Substitutions in a minibinder against a rhodanese-like domain-containing protein

The target is a rhodanese-like domain-containing protein from unclassified Desulfurococcaceae.

Target sequence: MPVSFEEVDYKKVLELLKQGAVIIDVREPKSYAKEHISGAINIPASEIEKRVTELPANKPLIVYCSSHTCTASLAAAKKLTELGRKDVYRFVGGLLEWKTAGLPTESSA

Starting binder sequence: PPPKKKFKSPEERDEWIARKLKEAMKEHGLKYDEDDDEPDSPQGKLVQALMKNPGNPEEYDRIIRQVQ

Predicted starting complex, target first:
């Protein structure tokens, strides 16, 4: 049977983070450095397969990018599912939805 | 009024959103940026409107006129 990921809004992201989920910004490093969801790590979508071992094996994974216009999070979620991860969540609204809700971001720049 | 179109999958929805936004931005001489994350940008406003009222192209035209 196909393994799938779940699409979530910011409220579910908050719940998952309380459960210890890892939140992953799948944009390019320059975009991440400029502004990202507080606590997010950066693994560009194209690097997910080679860097999946950096992620805890037993925690939920949340992937996001800029907004619904950014399909990198879909590609990342699909790749993680293909690699056998079972608790994969795509935060579809991404950074745009997070900022619209007034939630905290960080900058590495 | 006729039923609104519904998407069969997240992939179909994402593709439709991207296509509609590219068309709207191009029609008004604005650059489409898939990485736009600003709530107050012209594109950010359109994305937010789409997510509130999917399949409502009249709202798009209104928003686009407002940000010109």
């Amino acid at each position: 049977m196909p393994v799938s990921f779940e699409e979530v809004d910011y409220k579910k992201v908050l719940e998952l983070l309380k459960q210890g989920a890892v939140i992953i910004d799948v944009r390019e490093p320059k975009s991440y450095a400029k502004e990202h969801i507080s606590g997010a790590i950066n693994i560009p979508a194209s690097e997910i397969e080679k860097r999946v071992t950096e992620l805890p094996a037993n925690k939920p994974l949340i992937v996001y990018c800029s907004s619904h216009t950014c399909t990198a999070s879909l590609a990342a979620a699909k790749k993680l599912t293909e690699l056998g991860r079972k608790d994969v969540y795509r935060f579809v609204g991404g950074l745009l939805e997070w900022k619209t809700a007034g939630l905290p971001t960080e900058s590495s720049a | 009024p006729p039923p609104k179109k519904k998407f069969k999958s997240p992939e179909e929805r994402d593709e439709w959103i991207a296509r509609k936004l590219k068309e709207a931005m191009k029609e008004h001489g604005l650059k489409y940026d898939e990485d736009d994350d600003e709530p107050d940008s012209p594109q950010g406003k359109l994305v937010q409107a789409l997510m509130k009222n999917p399949g409502n192209p009249e709202e798009y035209d209104r928003i686009i006129r407002q940000v010109q």

All complex structures here are computed, and the binding effects inferred from them are predictions rather than measurements.

The first design makes I17F+M51W in the starting binder, where I17 in helix 1 and M51 in helix 2 both rest against target H68. The predicted result is a better binder. F17 lies against target T69, while W51 keeps H68 and reaches target V92. The larger aromatic side chains probably bury more surface, although their contributions are not separated. This design becomes the template, meaning the best design so far, on which the next is built and against which it is judged.

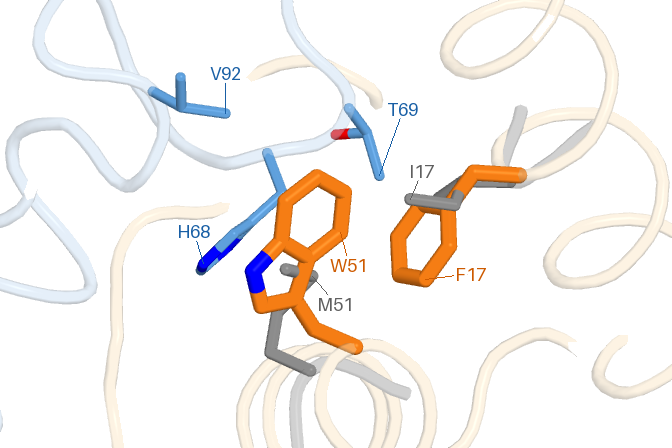
I17F+M51W near target H68, T69 and V92, with old side chains gray, new ones orange and target residues blue. Here and below, any dashes link polar atoms that lie close in one sampled model; some don't hold up in repeat predictions, and the text doesn't count them.

W51H replaces the tryptophan that spans target H68 and V92. The predicted outcome, relative to the template, is a loss. H51 hydrogen-bonds to H68 but no longer reaches V92, suggesting that a polar contact does not make up for the broad indole surface. W51 stays.

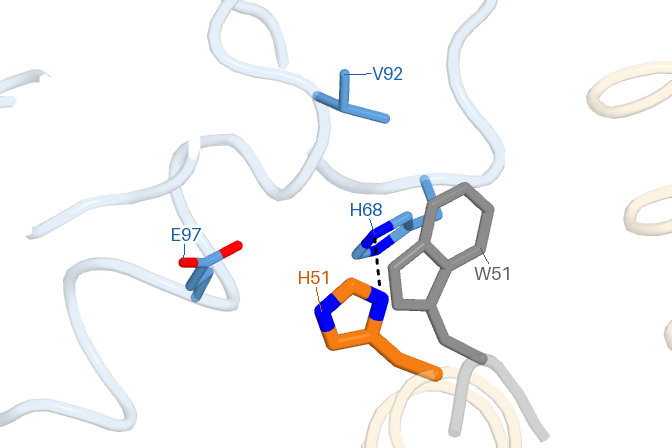
W51H with target H68, V92 and E97.

D14R+D33T changes a helix 1 aspartate that forms a salt bridge with target R90 and a loop aspartate with no stable target contact. The pair appears detrimental to predicted binding. R14 pairs with target E7, but binder R13 loses its own bridge to E7, and T33 stays out of contact. Placing a positive charge beside R90 is the likely cost. Neither substitution is kept.

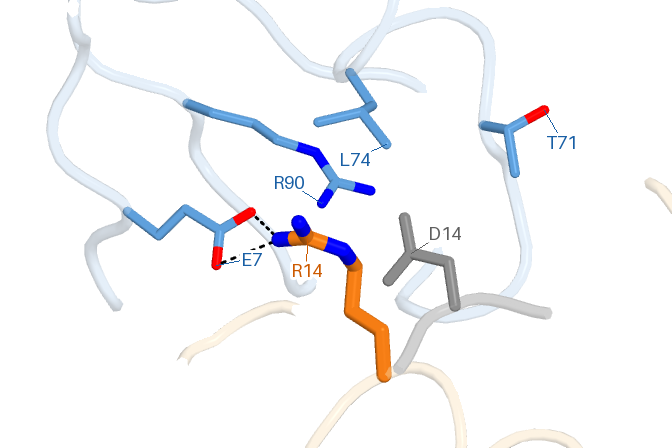
D14R with target E7, T71, L74 and R90.

E11K+W51G alters the helix 1 glutamate that lies against target L74 and pairs with target K78, along with the tryptophan over target H68 and V92. It is expected to lower affinity. K11 only grazes L74, and G51 hardly reaches H68. Losing either the salt bridge or the aromatic surface could account for this, and the template is unchanged.

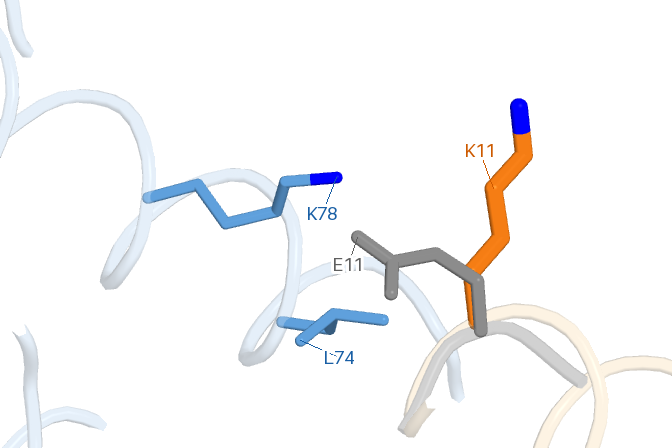
E11K with target L74 and K78.

In P39W+G44Y+Q48H, the original loop proline sits against target L96, K99 and T100. In helix 2, G44 skims L96, while Q48 contacts L96 and hydrogen-bonds to T100. With these substitutions, the binder is predicted to grip the target far more loosely than the template does. No reliable binding arrangement emerges, so new contacts cannot be assigned. The bulky rings may crowd the surface around L96, and the design is dropped.

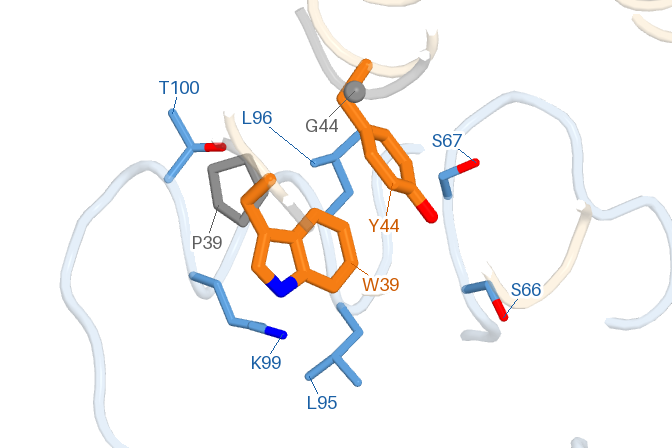
P39W and G44Y, laid onto the template's pose, with target S66, S67, L95, L96, K99 and T100.

G44V changes only the glycine that skims target L96. The prediction is a far worse binder. The complex again cannot be placed with confidence. Together with the G44Y design, this suggests that helix 2 has little room here for a bulky side chain. G44 stays.

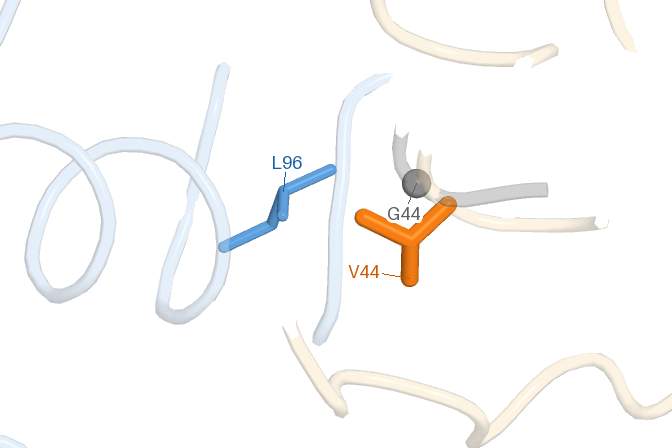
G44V with target L96.

D35N neutralizes a binder loop aspartate that lightly touches target S66. Against the template, the computed outcome is a gain. N35 makes a backbone hydrogen bond with S66. Since that bond involves the main chain, the substitution may act indirectly, by removing a charge from a very acidic loop and letting it settle. This design becomes the template.

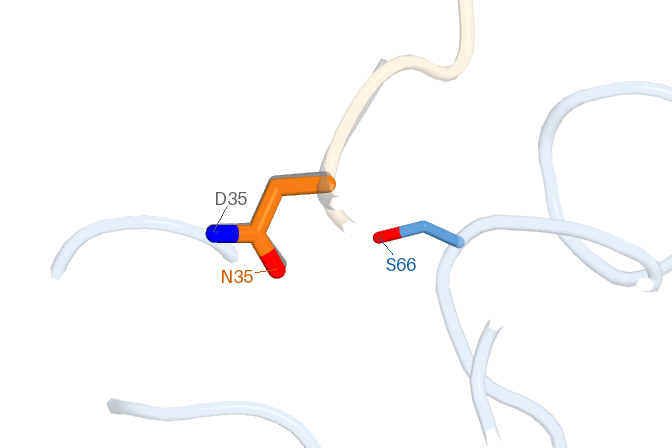
D35N with target S66.

D14N+N35D+V47L changes the aspartate paired with target R90, reverses the preceding substitution with its bond to target S66, and enlarges a helix 2 valine resting on target H68 and L96. The combination appears beneficial to predicted binding. N14 hydrogen-bonds to R90 and the backbone of target T69, and L47 adds contact with T69, while D35 again only brushes S66. Binder A18 now meets T69 as F17 leaves it, and binder Y32 trades packing for a hydrogen bond there. A closer fit around T69 plausibly outweighs the lost bond to S66. All three substitutions enter the template.

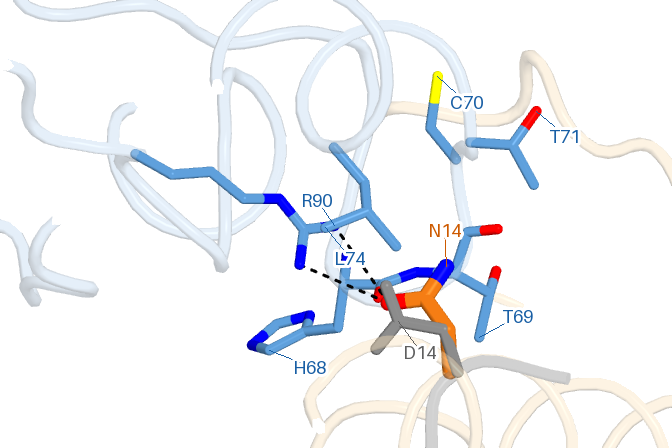
D14N with target H68, T69, C70, T71, L74 and R90.

D36E+E38L acts on the binder's loop, where D36 grazes target S66 and S67, and E38 forms a salt bridge with target K99 near the like-charged target E35. It is expected to lower affinity sharply. E36 has no stable contact, and L38 makes only glancing ones. Binder D37 gains hydrogen bonds to S66 and S67 but loses its bridge to target R27, and binder N14 loses its hydrogen bonds. The lost charge pairs probably matter more than any repulsion relieved. The template stands.

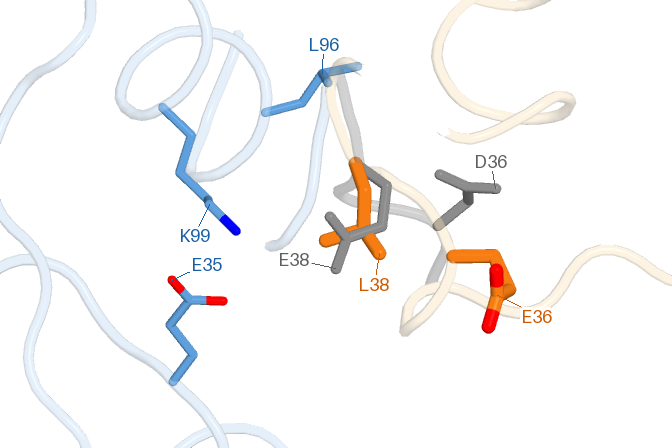
D36E+E38L with target E35, L96 and K99.

E34P replaces a loop glutamate that lies against target C70 and hydrogen-bonds to both the backbone and side chain of target T71. Once it is made, the modelled grip is far looser than the template's. No dependable pose is found. Proline cannot supply the carboxylate's hydrogen bonds and also constrains the main chain, and either could unseat the loop. E34 stays.

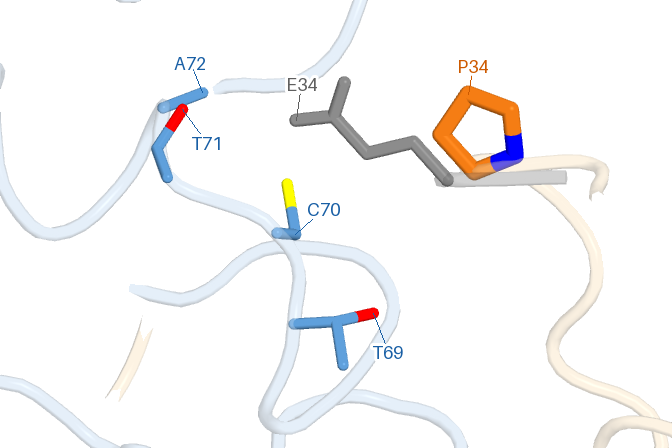
E34P with target T69, C70, T71 and A72.

E27K+E34P combines the same replacement of the glutamate at target C70 and T71 with a charge reversal at binder E27, a helix 1 residue without stable target contact. The model gives a far worse binder. Its placement is again uncertain. E34P alone suffices for such a loss, so little is learned about E27K, and neither is kept.

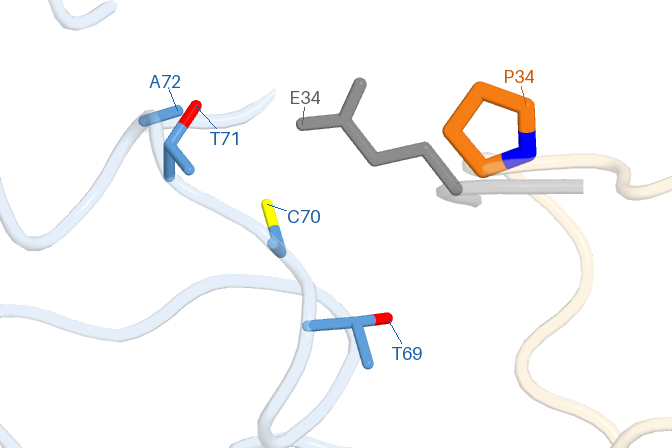
E34P, from the E27K+E34P design, with target T69, C70, T71 and A72.

L47V shortens the leucine that contacts target H68, T69 and L96. The predicted outcome is a large loss against the template. V47 keeps H68 and L96 but falls short of T69; binder F17 returns to T69, and binder N14 loses its bond to that residue's backbone. This isolated reversal supports a real contribution from leucine, whose extra reach probably helps seat both helices. L47 stays.

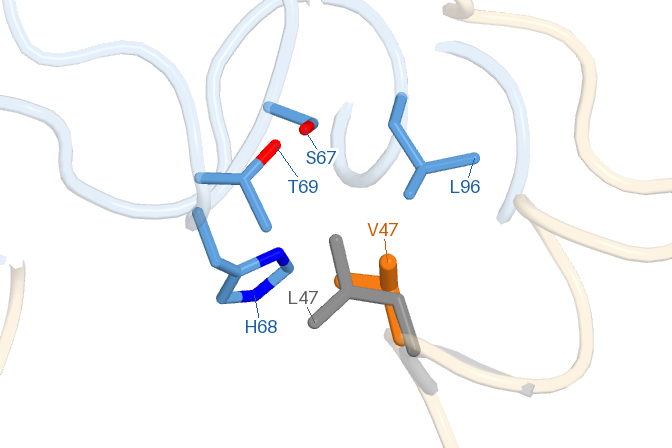
L47V with target S67, H68, T69 and L96.

N14D+E34D+D36I changes the asparagine bonded to target T69 and R90, the glutamate bonded to target T71, and the aspartate grazing target S66 and S67. The set appears strongly detrimental to predicted binding. D14 regains the R90 salt bridge without the T69 bond, D34 has no stable contact, and I36 makes a backbone hydrogen bond with S67. Aspartate may be too short at position 34, though the three effects cannot be separated. The design is dropped.

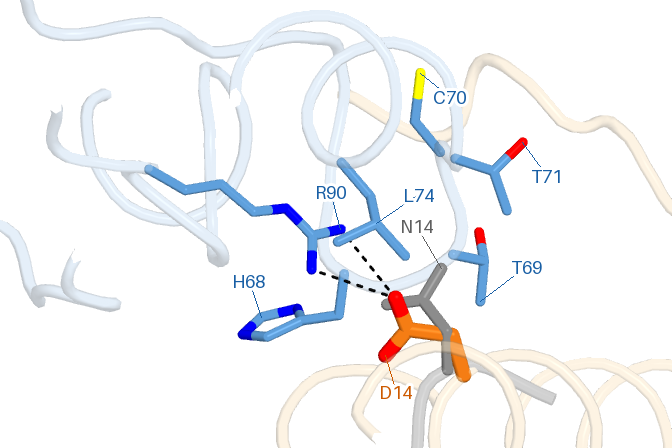
N14D, from the N14D+E34D+D36I design, with target H68, T69, C70, T71, L74 and R90.

N14D+L47V+W51M restores starting residues in place of the asparagine at target T69 and R90, the leucine at target H68, T69 and L96, and the tryptophan at target H68 and V92. It is expected to lower affinity greatly. D14 pairs with R90, V47 keeps only L96 and M51 only H68, while binder A18 and Y32 lose their links to T69. Thinner coverage of H68 and T69 is the likely cause, and L47V alone already produces a large predicted loss. The template is retained.

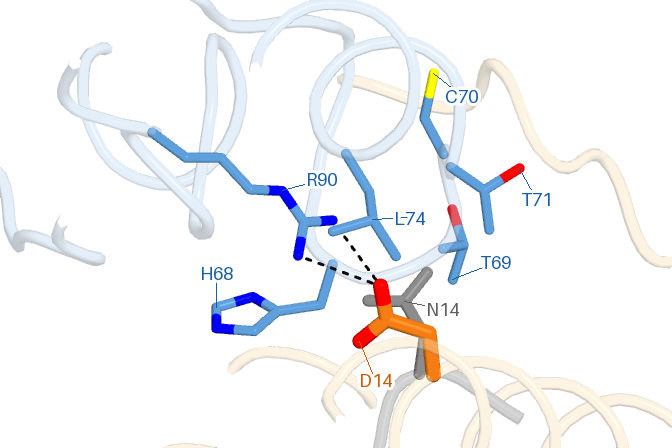
N14D, from the N14D+L47V+W51M design, with target H68, T69, C70, T71, L74 and R90.

In D37F+E38D+Q48I, the original D37 bridges target R27 and K99 and lies against target S66 and L95. E38 also pairs with K99, and Q48 contacts target L96 and T100. So altered, the binder is predicted to hold the target far more loosely. It has no trustworthy pose. Replacing the carboxylate between two basic residues with a phenyl ring is a plausible cause, but is not tested alone. None of the substitutions is kept.

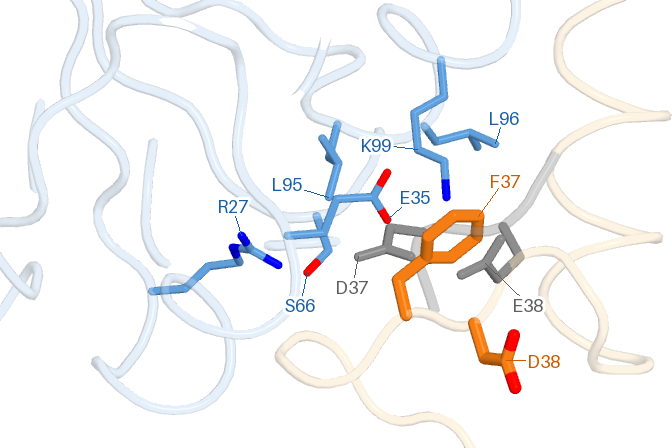
D37F and E38D with target R27, E35, S66, L95, L96 and K99.

P10L+A18N+E34R changes two helix 1 residues, P10 against target E7 and A18 against target T69, together with the loop glutamate at target C70 and T71. The computed result is a far worse binder. No pose is reliable enough to explain it, although arginine would be a poor substitute for the hydrogen-bond-accepting E34. The template is unchanged.

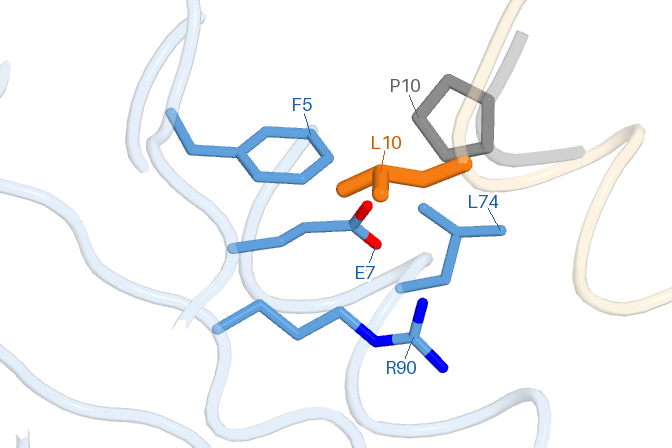
P10L, laid onto the template's pose, with target F5, E7, L74 and R90.

E11I+R13H+Q48Y replaces the binder residues that form salt bridges with target K78 and E7, respectively, and the glutamine hydrogen-bonded to target T100. Compared with the template, the predicted outcome is a large loss. The binding arrangement is uncertain; giving up these polar contacts together may be responsible. The design is dropped.

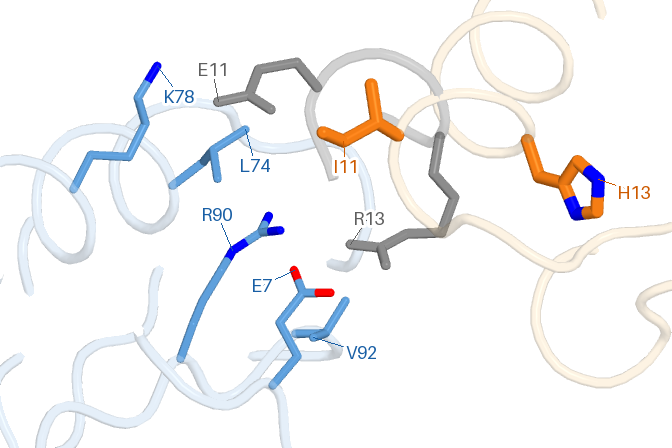
E11I and R13H, laid onto the template's pose, with target E7, L74, K78, R90 and V92.

The best design overall is the template established by D14N+N35D+V47L, which differs from the start by D14N+I17F+V47L+M51W. It is predicted to bind far better than the starting binder, with a confidently modelled interface.

Final binder sequence: PPPKKKFKSPEERNEWFARKLKEAMKEHGLKYDEDDDEPDSPQGKLLQALWKNPGNPEEYDRIIRQVQ

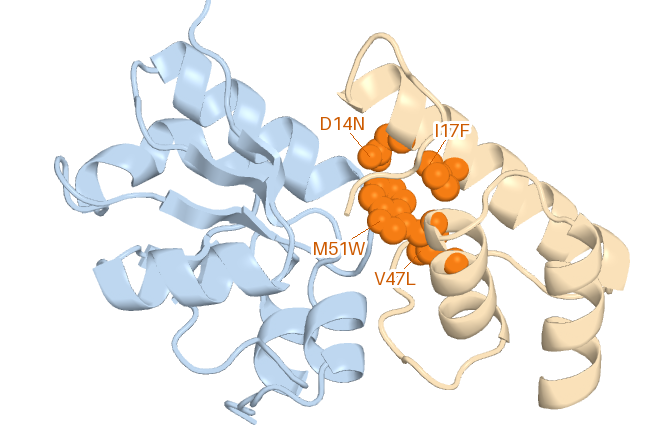
The final complex, with the target pale blue, the binder pale orange and side chains that differ from the start as orange spheres.

For this target, the predictions favor large hydrophobic side chains on helix 2, with binder L47 spanning target H68, T69 and L96, and W51 covering H68 and V92, while position 44 stays glycine. They also favor hydrogen bonds to target T69 and T71, supplied by binder N14, Y32 and E34. Complementary charges complete the modelled interface: binder E11 with target K78, R13 with E7, D37 with R27 and K99, and E38 with K99. Evidence for these pairs and for N14 comes only from combined substitutions. The clearest changes to avoid are bulk at binder position 44, proline at 34 and smaller side chains at 47 or 51; a positive charge facing target R90 or K78 is probably unfavorable too.